# Fitting a nanobody to a DUF3471 domain

How can a binder cover greasy side chains while satisfying the polar groups beside them? This site, on a DUF3471 domain-containing protein from Hyphomicrobiales, mixes leucine, isoleucine and phenylalanine with amides and a glutamate. Every structure and binding outcome here is computed rather than measured.

Target: MGRHLLDSKNPLAEPPRERVAITLDPAIYDRYVGVYSLAPEFEIAITREGSSLFAQATGQGRQEIFAENDSQFFLKVVNAQLSFDVGADGRTTGMTLHQNGIDQRAPKVAP

Starting nanobody: QVQLVESGGGLVQPGRSLRLSCAASGYTVSSYLFAWYRQAPGKQRELVASILGDWPPLYADSVKGRFTISRDNGKNTVYLQMNSLKPEDTAVYYCNVGTEDYWGQGTQVTVSS

The two are predicted to dock like this:
């Protein structure tokens, strides 16, 4: 077993590629609006404003989130991703926080 | 197996400092929601501070500016640095992994002349 290094032999190389945002139909964003509970006193509220979607954790400022695909989003100010869990009826049942190789489920607790 | 072990409590005079430690196993302190709660006699347990990865820490209003939550990923330990302690800070302090409802045994902090 060995570790692989990213292109360490390319000085002054282009910056590492960042995640690439796509634009979704705002109606898709509305499906994810709601409040998701990671713990009783730590919730993440998802809101839409125009063509932008935002996440706000309890007691913190609102942060824009950016779509990678229809149901997976990333933040730029925190190295974390959010994916939304859609049930068979098309309704969102929860959100999963992806951070540092660990996934933590937050059920939807309010529209 | 999850285990949370608090330490660092004690009896101190008002205005002094203590540092609480929560040594964790089963959940990495760098990734999971860790929190300090406290419970004084006759009162409900209340959140003191929480830390979730790289997200900004959360503090109760009563401790902002005096308490600091932090972590050491190498030791898998969460800390609560408590400065300018007041008699009102007297309580049993508990470590918690919020998403999993796991709690430590608690450590007593007593601030008294």
């Amino acid at each position: 077993m060995g570790r692989h290094l990213l292109d360490s032999k390319n000085p002054l190389a282009e910056p590492p590629r960042e995640r690439v945002a796509i634009t979704l139909d705002p109606a898709i964003y509305d499906r994810y609006v709601g409040v998701y509970s990671l713990a009783p006193e730590f919730e993440i509220a998802i809101t839409r404003e125009g063509s932008s979607l935002f996440a706000q954790a309890t007691g913190q400022g609102r942060q824009e989130i950016f779509a990678e695909n229809d149901s997976q989003f990333f933040l730029k100010v925190v190295n974390a991703q959010l994916s939304f869990d859609v049930g068979a009826d098309g309704r969102t049942t929860g959100m999963t926080l992806h951070q540092n190789g660990i996934d933590q489920r937050a059920p939807k607790v309010a529209p | 197996q999850v285990q949370l072990v608090e330490s660092g409590g004690g009896l101190v005079q008002p205005g002094r400092s203590l540092r609480l430690s929560c040594a964790a196993s089963g959940y990495t302190v760098s990734s999971y929601l860790f929190a300090w709660y406290r419970q004084a006699p006759g009162k409900q347990r209340e959140l003191v501070a929480s830390i979730l990865g790289d997200w900004p820490p959360l503090y109760a209003d009563s401790v902002k500016g005096r308490f600091t939550i932090s972590r050491d990923n190498g030791k898998n330990t969460v800390y609560l640095q408590m400065n300018s302690l007041k008699p009102e800070d007297t309580a049993v302090y508990y470590c918690n992994v919020g998403t999993e409802d796991y709690w430590g045994q608690g450590t007593q902090v007593t601030v008294s002349s």

Numbering is sequential along each chain, not by an antibody scheme. Each mutant is built from and compared with the template, the best design so far. Mutations always belong to the binder.

## 1. S31L

Problem: Ser31 in CDR1 touches target Ile102 and hydrogen-bonds through its backbone to target Gln99 and Gln104. Is S31L predicted to be beneficial?

Solution: No, it is strongly detrimental, and no reliable complex emerges. Leucine may disturb those backbone bonds.

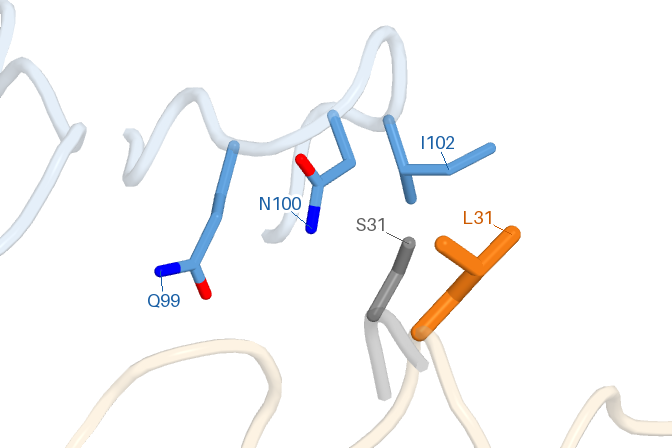
S31L near target Gln99, Asn100 and Ile102, with the old side chain gray, the new orange and the target blue. These views use one predicted model apiece and draw its polar contacts as dashes; some don't hold up in repeat predictions, and the text doesn't count them.

## 2. L52R/D54G/T99S

Problem: In CDR2, Leu52 contacts target Leu38, Phe42 and Leu97, while Asp54 grazes target Val78 and Gln99. Thr99 in CDR3 meets target Leu38. How does L52R/D54G/T99S rate for predicted affinity?

Solution: Strongly negative, with the binder's placement uncertain. Burying arginine among hydrocarbons could be costly, but no mutation is isolated.

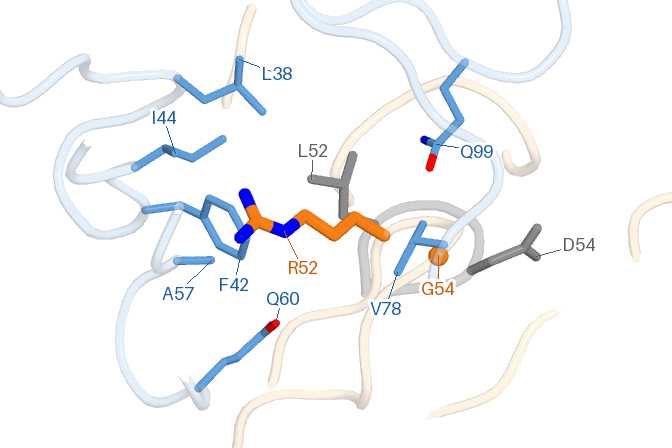
L52R/D54G laid onto the template's pose, near target Leu38, Phe42 and Val78.

## 3. L33Q/L52F/T99S

Problem: Leu33 in CDR1 rests against target Phe42, which Leu52 also covers, and Thr99 touches target Leu38. How does L33Q/L52F/T99S compare with the template?

Solution: Its predicted affinity falls far short, and it docks unconvincingly. A polar amide and a rigid ring may fit this hydrophobic patch poorly.

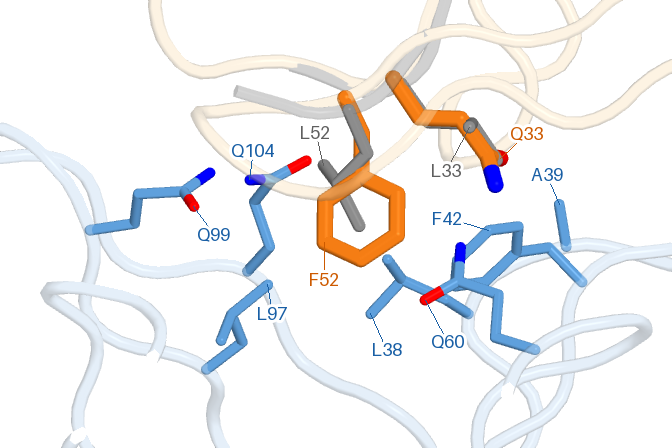
L33Q/L52F laid onto the template's pose, near target Leu38, Phe42 and Leu97.

## 4. S30T/Y32F/G98Y

Problem: In CDR1, Ser30's backbone bonds to target Asn100, and Tyr32 contacts target Ile102 and Gln104. Gly98 in CDR3 skims target Leu38, Ala39 and Pro40. Is S30T/Y32F/G98Y likely to be stickier?

Solution: No, it is predicted to be much less sticky. Without a dependable structure, the added branch, lost hydroxyl and new ring all remain suspects.

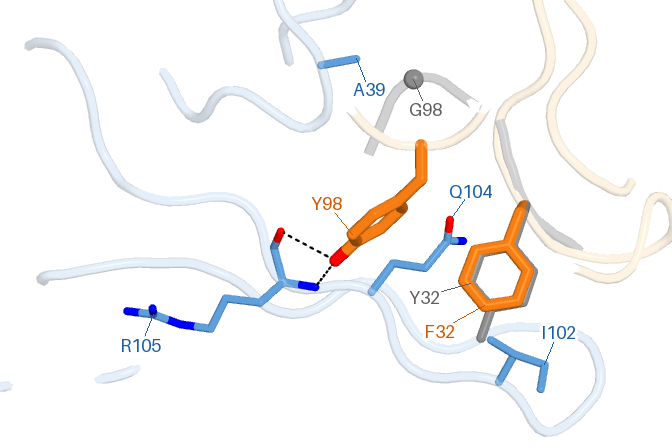
Y32F/G98Y near target Ala39, Ile102 and Gln104.

## 5. S31M

Problem: Ser31 sits against target Gln99, Ile102 and Gln104. Does S31M, with its flexible side chain, favor complex formation?

Solution: Formation is strongly disfavored in the prediction, which finds no settled arrangement. Like leucine, methionine may disrupt the local hydrogen bonding.

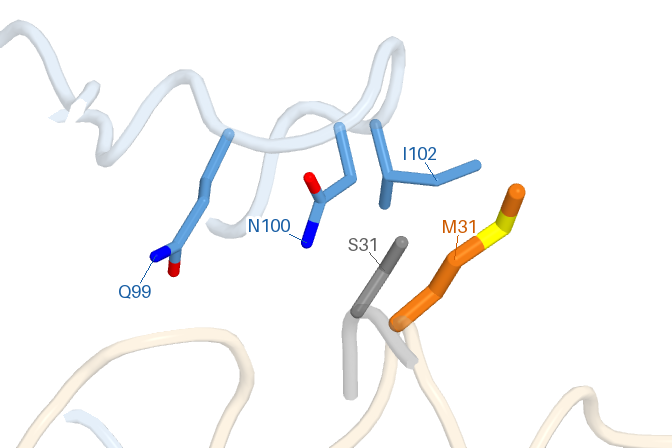
S31M near target Gln99, Asn100 and Ile102.

## 6. L33V

Problem: Leu33 reaches target Phe42. Does L33V improve binding?

Solution: No, it makes predicted binding worse and leaves the docking doubtful. Valine is hydrophobic too, but may be too short to reach the ring.

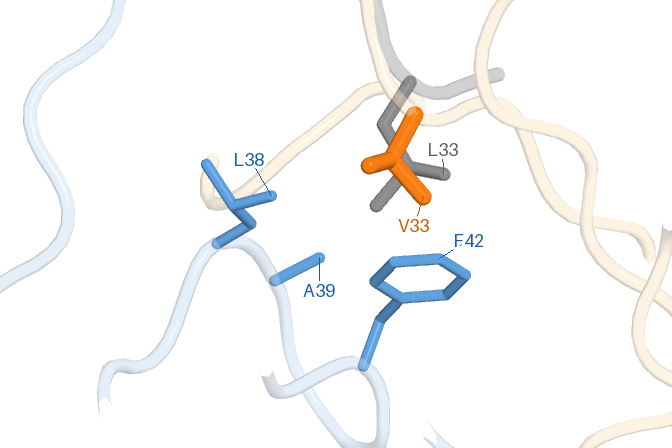
L33V near target Leu38, Ala39 and Phe42.

## 7. S31G/L33T/L52F

Problem: Ser31 bonds to the target's Gln99 and Gln104, while Leu33 and Leu52 share its Phe42. Can S31G/L33T/L52F be regarded as beneficial?

Solution: No, it is predicted to be highly detrimental, with no trustworthy complex. Glycine may loosen CDR1 while the other mutations spoil the hydrophobic fit.

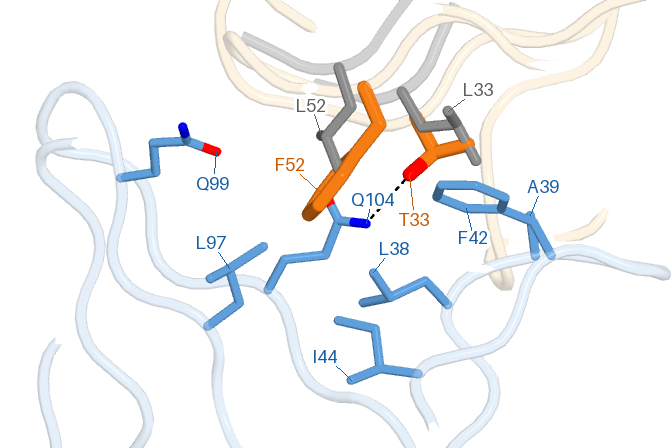
L33T/L52F near target Leu38, Phe42 and Leu97.

## 8. S30H/S31H/W55F

Problem: Ser30 and Ser31 bond to the target's amide residues. Trp55 in CDR2 contacts target Ala57, Leu75 and Val78 and hydrogen-bonds to target Gln99. How does S30H/S31H/W55F rate?

Solution: Strongly negative for predicted affinity, with the orientation unresolved. Phenylalanine lacks tryptophan's breadth and ring NH, although the histidines could also be responsible.

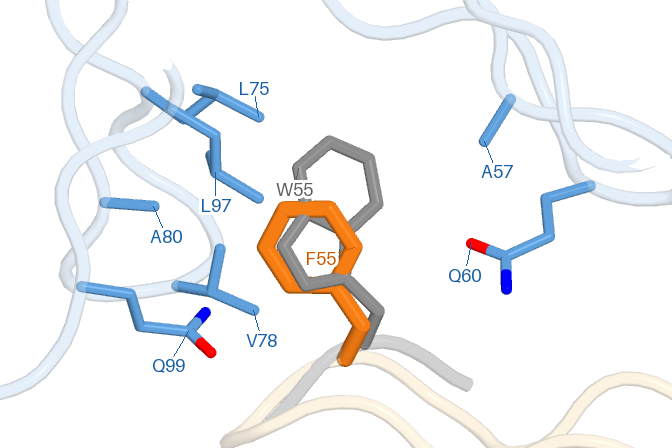
W55F near target Ala57, Leu75, Val78 and Gln99.

## 9. S31Y/Y32R/T99N

Problem: Ser31 and Tyr32 both meet target Ile102 and Gln104, and Thr99 touches target Leu38. How does S31Y/Y32R/T99N compare with the template?

Solution: It matches closely in predicted affinity, so the template stays. Tyr31 lies against target Gln99, Asn100 and Ile102, keeping the backbone bond to Gln104. Arg32 and Asn99 retain their predecessors' partners. New packing may offset the lost bonds to target Gln99 and, from Ser30, to target Asn100. Size alone therefore cannot explain the earlier results at position 31.

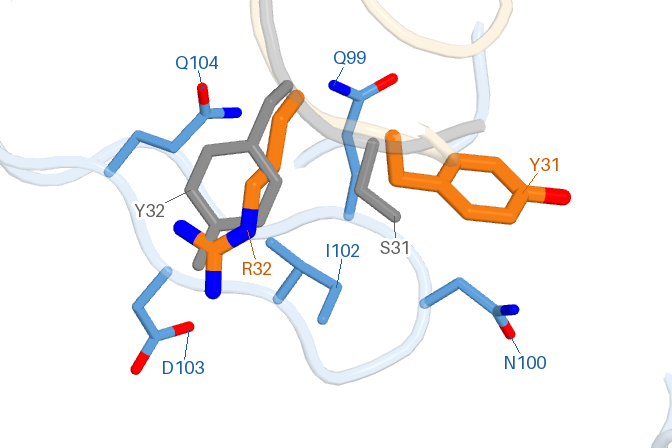
S31Y/Y32R near target Gln99, Asn100, Ile102 and Gln104.

## 10. S31D/Y32P/L52I

Problem: Ser31 and Tyr32 contact target Ile102, and Leu52 covers target Leu38, Phe42 and Leu97. Is S31D/Y32P/L52I likely to be stickier?

Solution: No, the model makes it far less sticky and cannot place it securely. Proline may distort CDR1, though the new charge or shifted branch could contribute.

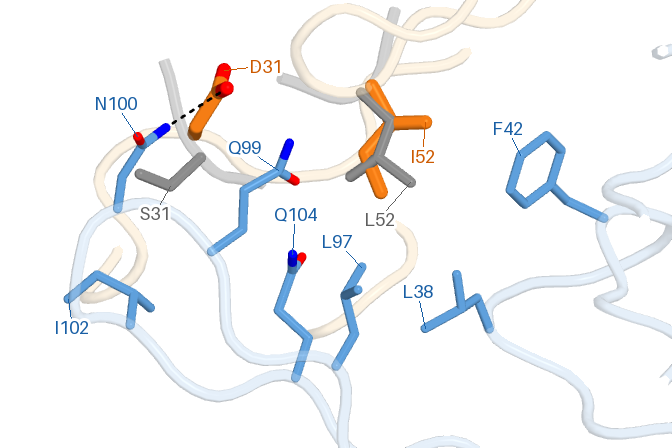
S31D/L52I near target Phe42, Leu97, Gln99 and Ile102.

## 11. Y32D

Problem: Tyr32 leans on target Ile102 and Gln104. Does Y32D favor complex formation?

Solution: Formation is predicted to be heavily disfavored, and no clear docking results. Tyrosine and arginine can both cover isoleucine with carbon atoms, whereas short, charged aspartate probably cannot.

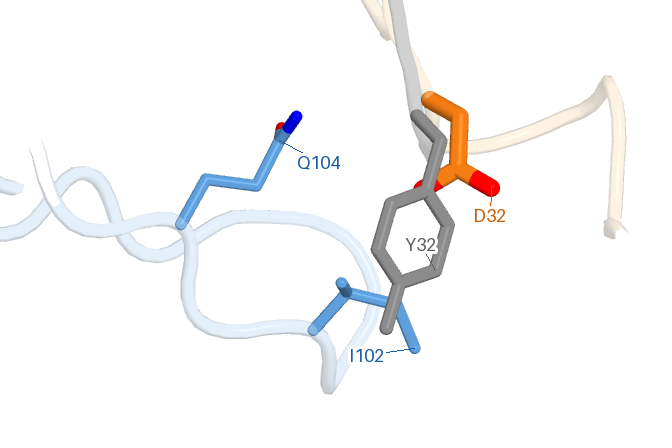
Y32D near target Ile102 and Gln104.

## 12. S31A/P57T/G98M

Problem: Ser31 bonds to target Gln99 and Gln104, Pro57 in CDR2 has no lasting target contact, and Gly98 only brushes target Leu38, Ala39 and Pro40. Does S31A/P57T/G98M improve binding?

Solution: Yes, predicted binding improves, and this mutant becomes the template. Ala31 keeps serine's contacts, suggesting the hydroxyl is dispensable, while Thr57 still has no steady partner. Met98 settles against target Ala39 and Glu41, and framework Tyr37 gains a hydrogen bond to that glutamate. Filling space beside this target edge plausibly helps, but no mutation can claim sole credit.

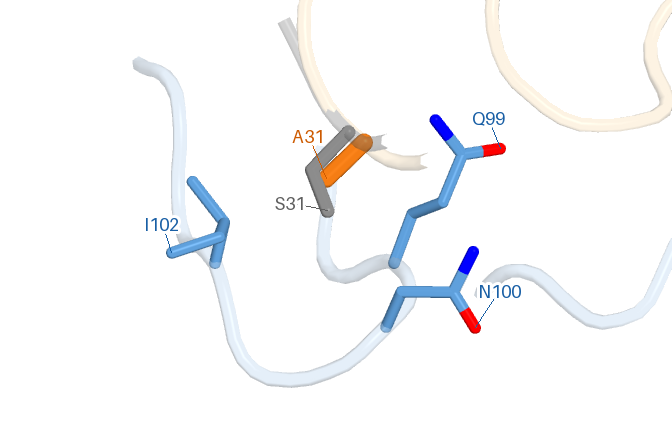
S31A near target Gln99, Asn100 and Ile102.

## 13. L33P

Problem: Leu33 still touches target Phe42. Can L33P be regarded as beneficial?

Solution: No, it is severely detrimental in the prediction, with no credible complex. Proline shares valine's short reach and also removes a backbone NH, possibly deforming the loop.

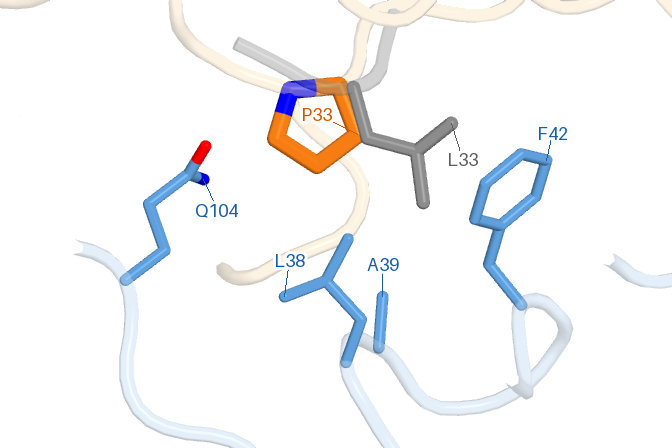
L33P near target Leu38, Ala39 and Phe42.

## 14. S30D

Problem: Ser30 holds target Asn100 through a backbone hydrogen bond. How does S30D rate for predicted affinity?

Solution: Positive, most likely, and S30D joins the template. Asp30 keeps the bond and now also nestles against target Asn100. A carboxylate plausibly suits this polar loop, although no new hydrogen bond appears.

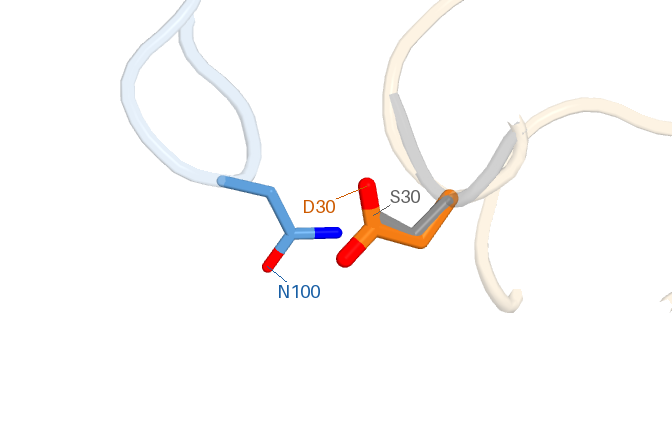
S30D beside target Asn100.

## 15. Y32D/L33V/L58V

Problem: Tyr32 contacts target Ile102 and Gln104, Leu33 meets target Phe42, and Leu58 in CDR2 lies against target Thr58 and Gly59. How does Y32D/L33V/L58V compare with the template?

Solution: It falls far short in predicted affinity and finds no definite position. Y32D and L33V each hurt alone earlier, so this says little about L58V.

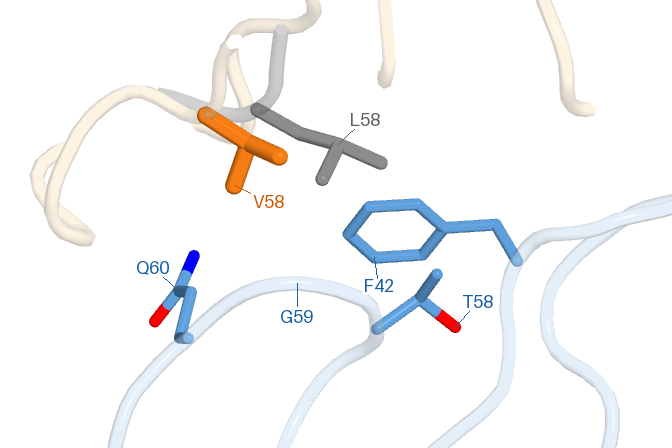
L58V near target Phe42, Thr58 and Gly59.

## 16. T99N

Problem: The binder's Thr99 touches target Leu38. Is T99N likely to make it stickier?

Solution: No, it is predicted to be less sticky. Asn99 moves to target Pro40. Leu52 picks up target Leu38, and Trp55 adds target Phe42 and Ile44, but framework Leu47 loses target Glu41 and Leu58 loses target Thr58. Threonine's methyl may suit the target leucine better than an amide does. Asparagine kept that contact in mutant 9, so its effect seems to depend on context.

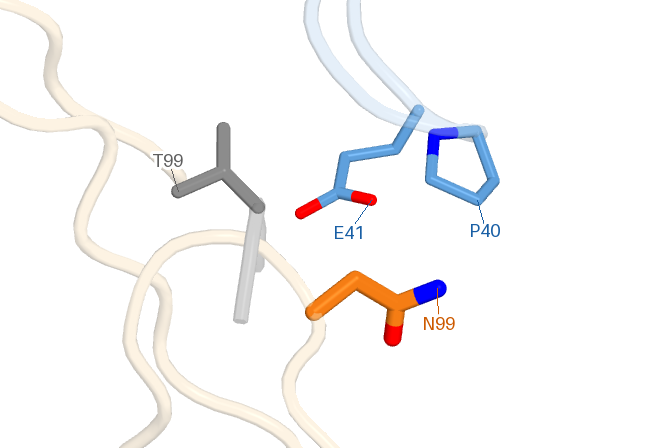
T99N near target Pro40 and Glu41, with the template laid onto the new pose.

## What this target wants

The best design carries S30D/S31A/P57T/G98M. Its predicted binding is far better than the starting nanobody's, with moderate confidence in the interface.

Final nanobody: QVQLVESGGGLVQPGRSLRLSCAASGYTVDAYLFAWYRQAPGKQRELVASILGDWPTLYADSVKGRFTISRDNGKNTVYLQMNSLKPEDTAVYYCNVMTEDYWGQGTQVTVSS

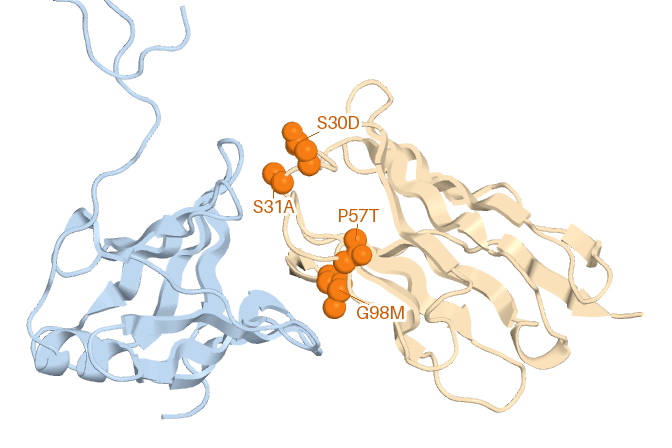
The final complex, with the target pale blue, the binder pale orange and the changed side chains as orange spheres.

The predictions favor hydrophobic cover for the target's strands: leucines at binder positions 33 and 52 against Phe42, and tryptophan at 55 across Ala57, Leu75, Val78, Ala80 and Leu97, with a hydrogen bond to Gln99. The evidence for 52 and 55 comes only from contacts and combined mutations.

Along the target's Gln99–Gln104 stretch, they favor backbone hydrogen bonds from Asp30 and a small residue such as Ala31, with a long or aromatic side chain at 32. Around the edges, binder Tyr37, Leu47 and Met98 meet target Glu41, Thr99 covers target Leu38, and Pro56 and Leu58 hold the target's Thr58–Gln60 loop.

The predictions argue against leucine or methionine at binder position 31, aspartate at 32, valine or proline at 33 and, in the final design, asparagine at 99.